Side-chain requirements of a minibinder against a bacterial COQ10 START domain protein

A phenylalanine on a helix of the target, with lysine and arginine side chains on nearby turns, gave this site its mixed hydrophobic and basic character. Beside it lay loops bearing prolines and another phenylalanine. The target was a bacterial coenzyme Q-binding protein COQ10 START domain-containing protein, and the binder was a helical design of 70 residues. All structures and all changes in binding were predicted by computation, and none was checked by experiment.

Target sequence: MSDSAIPAPDLDASKTQRLARGEVIVENETVAGVSAPMVRAYARIDAPPERVWPLIDQTANYERTMVGVKRSEELKRDGNRIHAKVTVGMPFPLRDLTSVTEAVHTVEPGVAYQRRWKLLSGDYQRNEGSWALFPFPGAEGATLVRYELCVEPNIRIPKKLQNFAQTRTVPKLIDRLRELSR

Starting binder sequence: SLEEVRREREEFKRKLKEAYARAGLDPDELDILEILVESYADLVEKDPDNEELIRNFRATLANFEKVRRR

Here is the predicted structure of the unmutated complex.
């Protein structure tokens, strides 16, 4: 039986200290047979997980809550399964990219909150990832965020633009959540 | 033509340096424009008869001019 619990990341003291100082840690993992890396980010948000979670849970609000989203729609919600249609903006002359994904929410109040998604259809060969929220170790009222993303759009995107997204856009995404959870 | 693209690329580099020095312009937006202009210029170098690549190169230059005039 798969659990409904999501174990908190096992971070060493060095990473925990960097996160406590407000650093957004971004790591890349090579995935066999996939040309794009799995991007994994960690961050601290100075709000409890139950205040952050609605920003992630509510797909229809992503135009406001998720940097780069031009349009968002929750197509259906069946228990903890959500079908989401999201359009992200691309710099001209690249066209905007639309996905339909199935997300599964796993919520253990006060312990862990996760949205994990996979691609159903759209402008991608691959679009999967997760948001996971936990109480930050040793800091009452703070959240430890883990963000995971692996995307392969159906259009060719310059490697430098992909690198820009990993190094510049992911921290901005976190900063927006920080602003909105204040 | 390739000669035109090379000349436009050099002019872009000069104007971009000025744009980075200017207050009020978003450096991330300038970085994105640089990435796109340089990427299309590199592709044109490899395939200079590809009219779509040249059009995309010039479209990105036009966007840069709009940003620069803000």
């Amino acid at each position: 039986m798969s659990d409904s619990a999501i174990p908190a990341p096992d971070l060493d003291a060095s990473k925990t200290q960097r996160l406590a100082r407000g650093e957004v840690i971004v790591e890349n993992e090579t995935v066999a047979g996939v040309s794009a890396p799995m991007v994994r980010a960690y961050a601290r948000i100075d709000a409890p997980p139950e205040r952050v979670w609605p920003l992630i849970d509510q797909t229809a609000n992503y135009e406001r809550t998720m940097v780069g989203v031009k349009r968002s729609e929750e197509l259906k919600r069946d228990g903890n399964r959500i079908h989401a249609k999201v359009t992200v903006g691309m710099p001209f002359p690249l066209r905007d990219l639309t996905s339909v994904t199935e997300a599964v929410h796993t919520v253990e109040p006060g312990v862990a909150y996760q949205r994990r998604w996979k691609l159903l259809s759209g402008d991608y060969q691959r679009n999967e990832g997760s948001w996971a929220l936990f109480p930050f170790p040793g800091a009452e009222g703070a959240t430890l965020v883990r963000y995971e993303l692996c995307v392969e759009p159906n259009i060719r995107i310059p490697k430098k633009l992909q690198n820009f997204a990993q190094t510049r856009t992911v921290p901005k995404l976190i900063d927006r959540l920080r602003e909105l959870s204040r | 033509s390739l000669e035109e693209v090379r000349r436009e690329r050099e002019e872009f580099k000069r104007k971009l340096k000025e744009a980075y020095a200017r207050a009020g312009l978003d450096p991330d937006e300038l970085d994105i424009l640089e990435i796109l202009v340089e990427s299309y210029a590199d592709l044109v170098e490899k395939d200079p008869d590809n009219e779509e690549l040249i059009r995309n190169f010039r479209a990105t230059l036009a966007n840069f001019e709009k940003v620069r005039r803000r």

In the starting model, binder helix 2 lay against the target's Phe164 and the neighbouring loops, while helix 3 reached the target's Phe92 and Pro93. Each variant was made from, and compared with, the best design so far, here called the baseline.

The first variant had methionine in place of Lys13, a residue of binder helix 1 with no stable target contact. It ranked about level with the baseline and was not retained. The methionine also made no stable contact, which probably explains the indifference.

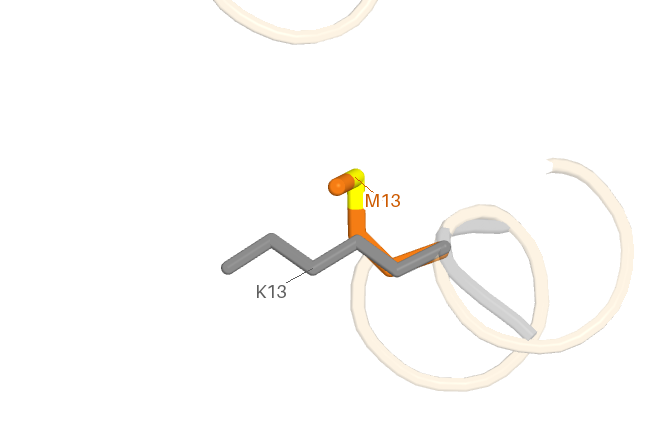
Methionine in place of binder Lys13, with the old side chain gray and the new one orange; target residues, blue in close-ups, are too distant to appear here. In every panel, a dashed line is a polar contact in that particular model; some don't hold up in repeat predictions, and the text doesn't count them.

Leucine was next put in place of Asn56, which rested against the target's Pro93 from helix 3. The mutation was predicted to be tolerated, without benefit, and the baseline stood. Leucine met the same proline, so extra hydrophobicity there seemed to add little.

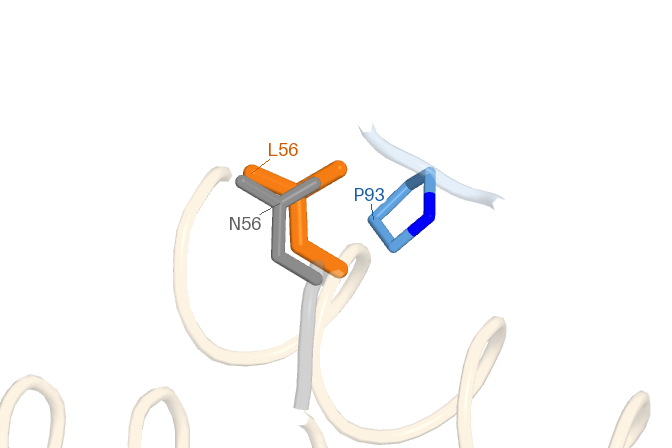
Leucine in place of binder Asn56, beside target Pro93.

Another variant combined arginine in place of Tyr20, which had no lasting target contact, with isoleucine in place of Thr60, which grazed the target's Phe92 and Pro93. Predicted affinity rose, and both mutations entered the baseline. Ile60 packed against Pro93, while Arg20 on helix 1 stayed out of the interface. Better nonpolar packing was one possible cause, but the comparison could not separate the two mutations.

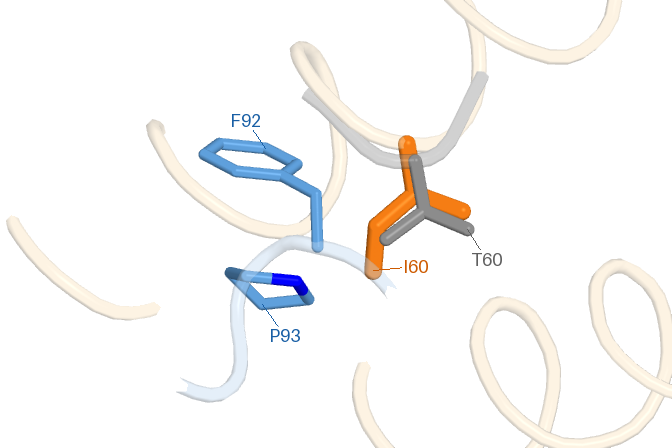
Isoleucine in place of binder Thr60, with target Phe92 and Pro93.

On helix 2, tryptophan was introduced in place of Ser39, which lay against the target's Pro158. This variant ranked higher and became the baseline. Trp39 kept the proline contact and reached the target's Leu94, while binder Ile60 gained contact with Phe92. The broad indole ring probably covered nonpolar surface beyond the reach of serine.

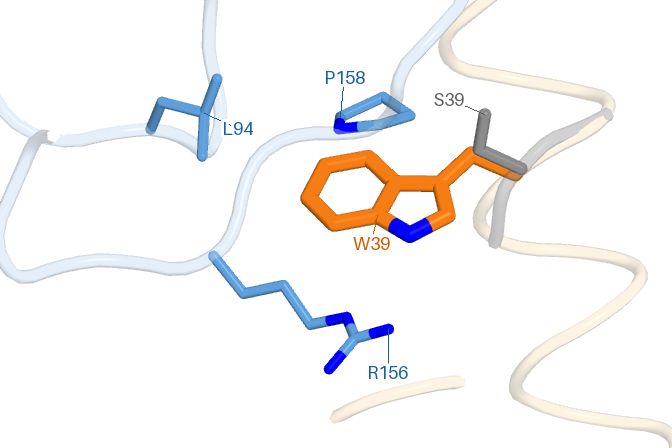
Tryptophan in place of binder Ser39, with target Leu94, Arg156 and Pro158.

Lysine in place of Leu36 was then paired with glutamine in place of Ile60. The leucine had contacted the target's Pro91, and the isoleucine its Phe92 and Pro93. The pair was predicted to be severely damaging and was discarded. No reliable binding arrangement emerged. Polar groups plausibly suited this hydrophobic loop poorly, although the share of each mutation was unknown.

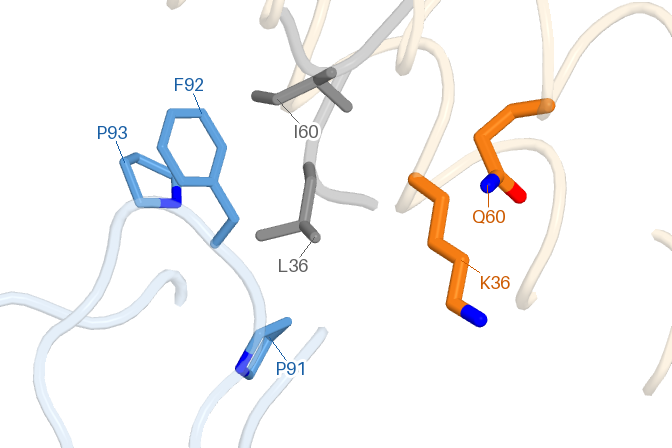
Lysine and glutamine in place of binder Leu36 and Ile60, with target Pro91, Phe92 and Pro93.

Tyrosine in place of Ile32 came with valine in place of Ile35. Ile32 had touched the target's Pro91 and Phe164, and Ile35 its Lys160 and Leu161. The variant ranked far lower, and the binder could not be placed with confidence. Crowding by tyrosine or lost packing from the shorter valine could have been responsible, but there were no dependable contacts to decide between them.

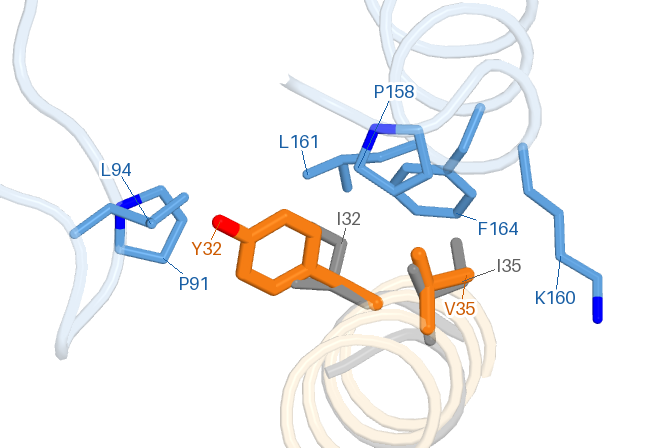
Tyrosine and valine in place of binder Ile32 and Ile35, near target Pro91, Lys160, Leu161 and Phe164.

Asparagine in place of Leu36, the binder residue lying on the target's Pro91, was examined alone. Predicted affinity fell steeply. Asn36 formed a hydrogen bond to the backbone of target Phe92 but no longer packed against the proline. The bond apparently could not repay the loss of leucine's nonpolar fit and the cost of removing water from an amide.

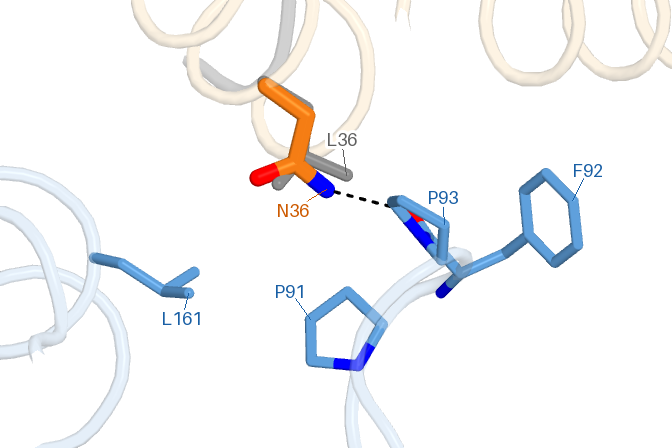
Asparagine in place of binder Leu36, with target Pro91, Phe92, Pro93 and Leu161.

Methionine in place of Lys13 reappeared alongside valine in place of Leu61, on helix 3; neither original residue engaged the target consistently. The combination was predicted to be advantageous, and both mutations were carried forward. The new residues stayed outside the interface, but binder Ile35 gained target Pro158, Trp39 exchanged Leu94 for Ile157, and Ile60 lost Phe92. Since Met13 alone had earlier been neutral, Val61 was the likelier contributor, perhaps through a shift in helix packing.

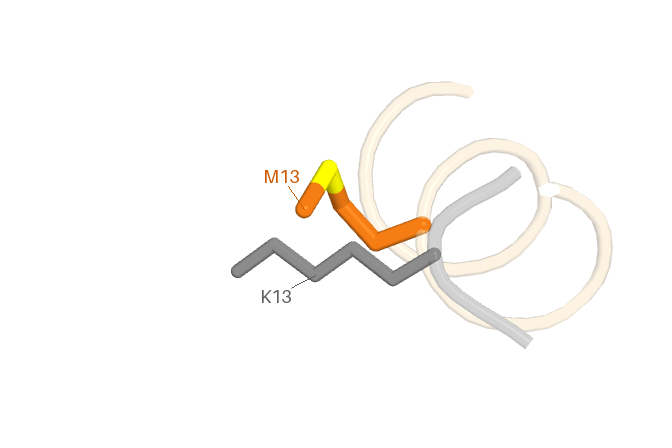
Methionine in place of binder Lys13, with no target residue near enough to be drawn.

The next variant carried glycine in place of Asp28 and tyrosine in place of Trp39. Asp28 had touched the target's Phe164 and formed salt bridges with Arg168 and Lys172, while Trp39 had covered its Arg156, Ile157 and Pro158. A large fall in predicted affinity followed. Gly28 only brushed Phe164 and Arg168, and Tyr39 retained just Pro158. Lost charge pairing, a smaller ring and glycine's low helix propensity may all have contributed.

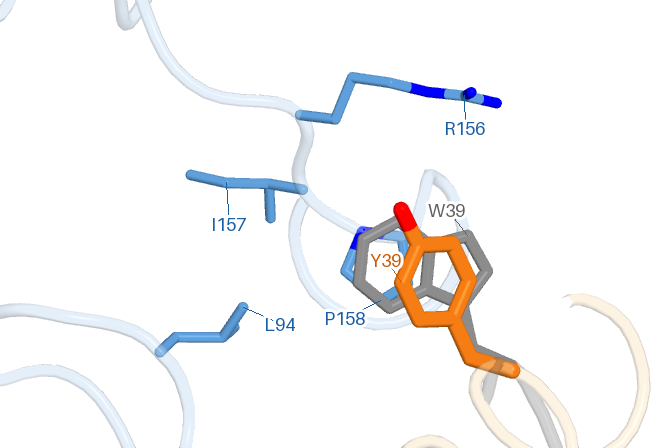
Tyrosine in place of binder Trp39, with target Leu94, Arg156, Ile157 and Pro158.

Threonine in place of Ile60, which now contacted only the target's Pro93, restored the starting residue. The ranking was essentially unchanged, and the baseline kept isoleucine. Thr60 again merely skimmed Phe92 and Pro93. Close packing here thus seemed dispensable in this background, raising the possibility that Arg20 had contributed to the earlier gain.

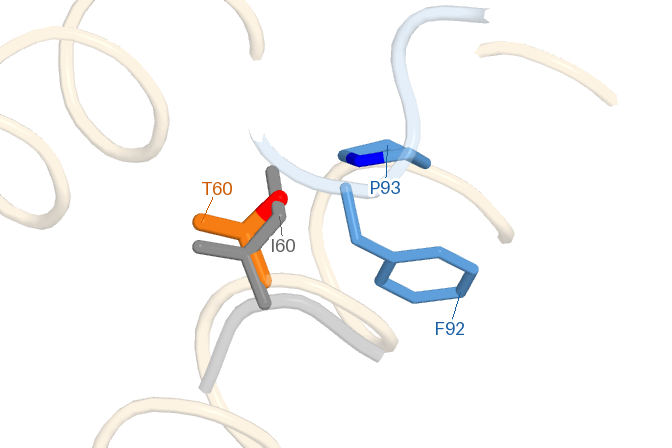
Threonine in place of binder Ile60, beside target Phe92 and Pro93.

Further along helix 3, lysine was put in place of Asn63, which had a glancing contact with the target's Phe92. This variant ranked lower. Lys63 was similarly peripheral; binder Ile35 lost target Pro158, while Trp39 regained Leu94 and Ile60 regained Phe92. These shifts offered no clear explanation.

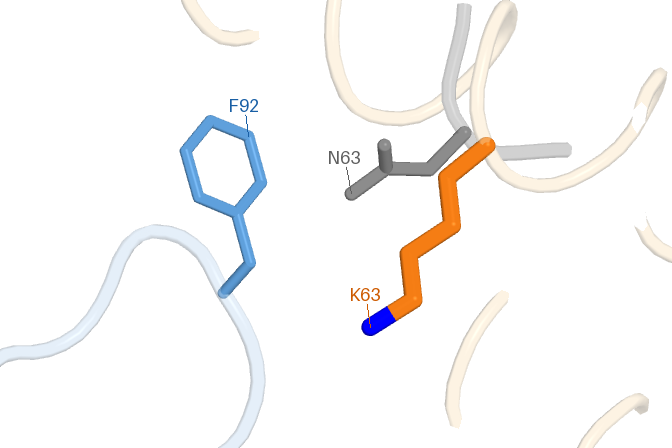
Lysine in place of binder Asn63, beside target Phe92.

Tyrosine in place of Leu36 was combined with isoleucine in place of Leu43. Leu36 had sat against the target's Pro91 and Leu94, whereas Leu43 scarcely reached its Arg156. Together they were predicted to be strongly damaging. Tyr36 contacted Pro91 and Leu161, Ile43 had no stable partner, and binder Ile35 and Trp39 lost Pro158 and Arg156, respectively. The bulky ring may have displaced helix 2, though an effect of Ile43 could not be excluded.

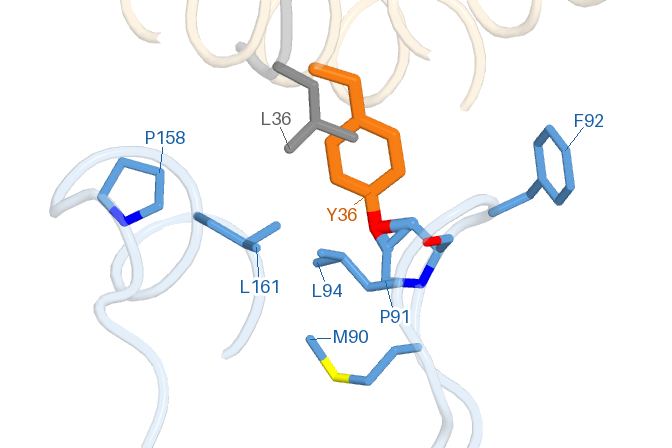
Tyrosine in place of binder Leu36, among target residues including Pro91, Leu94, Pro158 and Leu161.

A further variant had leucine in place of Tyr40, which lay on the target's Pro93, and glutamate in place of Asn63, at the edge of its Phe92. Predicted affinity fell. Leu40 kept the proline contact, Glu63 made no lasting contact, and binder Ile60 picked up Phe92. Trp39 gave up the target's Arg156 and Ile157 for Leu94, a possibly unfavourable shift that could not be assigned to either mutation.

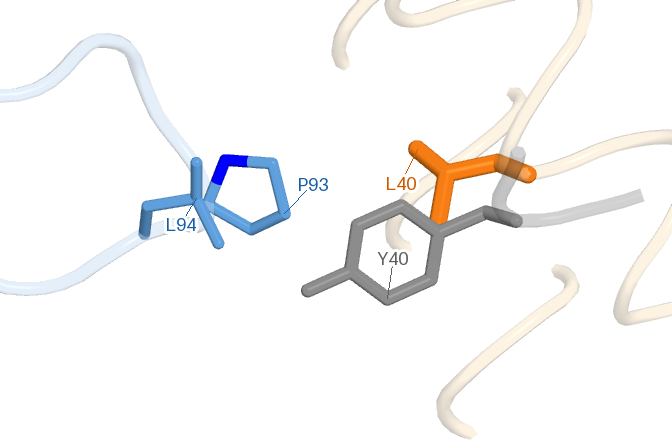
Leucine in place of binder Tyr40, with target Pro93 and Leu94.

Methionine in place of Asp31 accompanied glutamate in place of Leu36. Asp31 had touched the target's Phe164 and formed a salt bridge with Arg168, and Leu36 had contacted its Pro91 and Leu94. The design ranked much lower. Met31 kept Phe164 without the salt bridge, and Glu36 made only faint contact with the loop and Leu161. Binder Ile35 also lost Pro158. Removing an ion pair and placing a charge against nonpolar surface were both plausible costs.

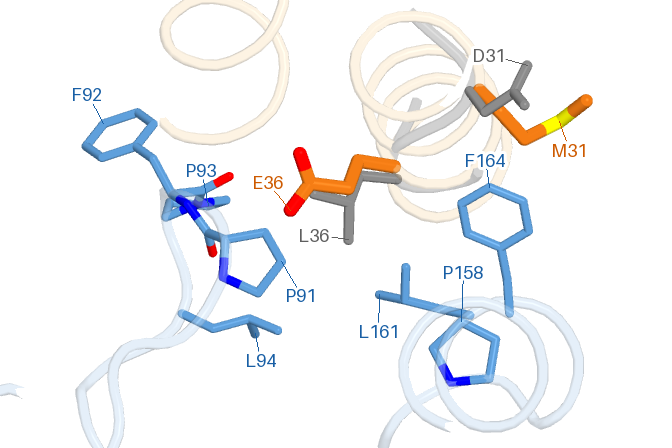
Methionine and glutamate in place of binder Asp31 and Leu36, near target Pro91, Leu94, Leu161 and Phe164.

Isoleucine was also tested in place of Leu33, a helix 2 residue without a persistent target contact. The mutation was predicted to be damaging. Ile33 likewise stayed off the target, and binder Trp39 gained Leu94, so the contacts did not explain the result. A β-branched side chain may have fitted the binder's own helix less well.

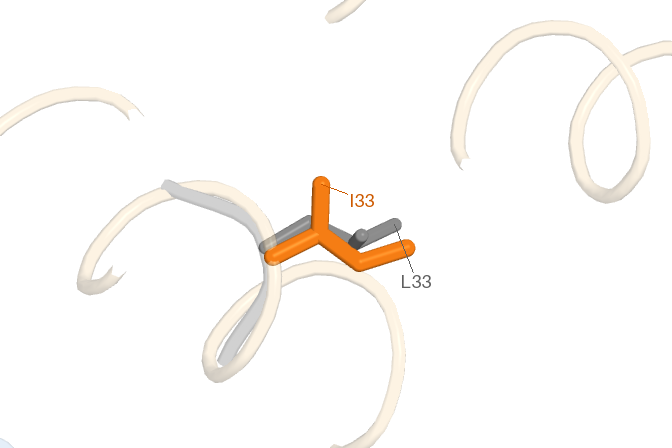
Isoleucine in place of binder Leu33, with no target residue close enough to show.

Alanine in place of Asp28 was paired with glutamate in place of Ile35. The aspartate had engaged the target's Phe164, Arg168 and Lys172, and the isoleucine its Pro158, Lys160 and Leu161. Predicted affinity fell sharply, and modelling gave no trustworthy complex. Alanine could not form the salt bridges, and glutamate was probably a poor substitute for nonpolar packing, even near Lys160.

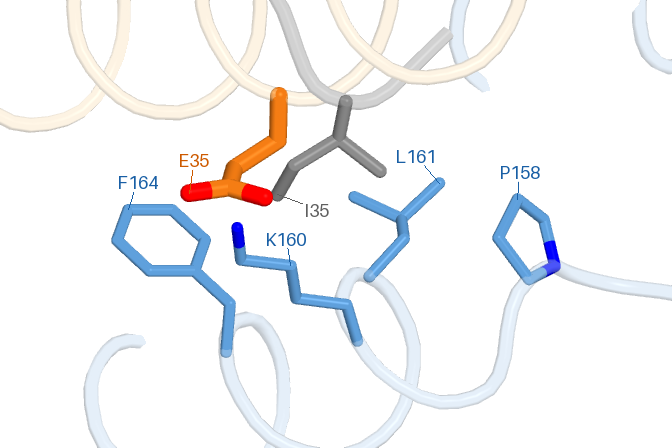
Glutamate in place of binder Ile35, with target Pro158, Lys160, Leu161 and Phe164.

Phenylalanine in place of Leu36 was combined with leucine in place of Trp39. Leu36 had met the target's Pro91 and Leu94, and Trp39 its stretch from Arg156 to Pro158. This variant ranked far lower. Phe36 contacted Pro91, Pro93, Leu94 and Leu161, but Leu39 held only Pro158, and binder Asp31 lost Phe164. The wider reach at position 36 may have reflected crowding, or simply failed to offset the missing indole.

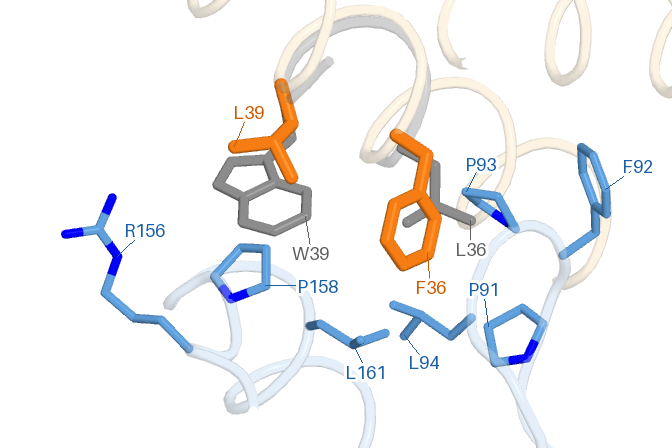
Phenylalanine and leucine in place of binder Leu36 and Trp39, near target Pro91, Pro93, Leu94, Pro158 and Leu161.

The best design overall carried methionine in place of Lys13, arginine in place of Tyr20, tryptophan in place of Ser39, isoleucine in place of Thr60 and valine in place of Leu61. It ranked far higher than the starting binder, and its interface was predicted with confidence.

Final binder sequence: SLEEVRREREEFMRKLKEARARAGLDPDELDILEILVEWYADLVEKDPDNEELIRNFRAIVANFEKVRRR

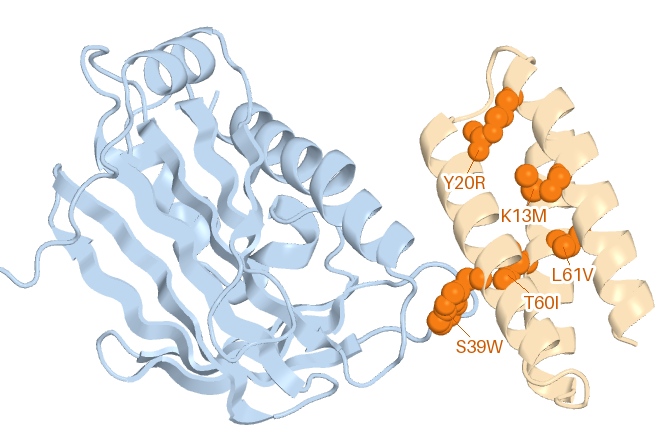
The whole final complex, with the target pale blue, the binder pale orange and the side chains that differ from the start as orange spheres.

The predictions favoured an interface carried by binder helix 2. At one end, acidic residues at positions 28 and 31 lay against the target's Phe164 and paired with the basic patch formed by Arg168 and Lys172. In the middle, aliphatic Ile32, Ile35 and Leu36 fitted the surface around target Pro91, Leu94 and Leu161, and beyond them a large aromatic residue at position 39 covered Arg156 to Pro158. Single mutations supported leucine at 36 and tryptophan at 39 directly, whereas the case for the aspartates and isoleucines rested on paired mutations.

Binder positions 56 and 60, beside target Pro93, accepted either the polar or the nonpolar residues tried. The predictions disfavoured polar residues in the aliphatic middle, lysine at 63 and isoleucine at 33. They also disfavoured variants that put aromatic rings at 32 or 36, removed either aspartate, or reduced the side chains at 39 or 40. Positions outside the interface could move predicted affinity in either direction, so the favoured binder also depended on the residues supporting its binding face.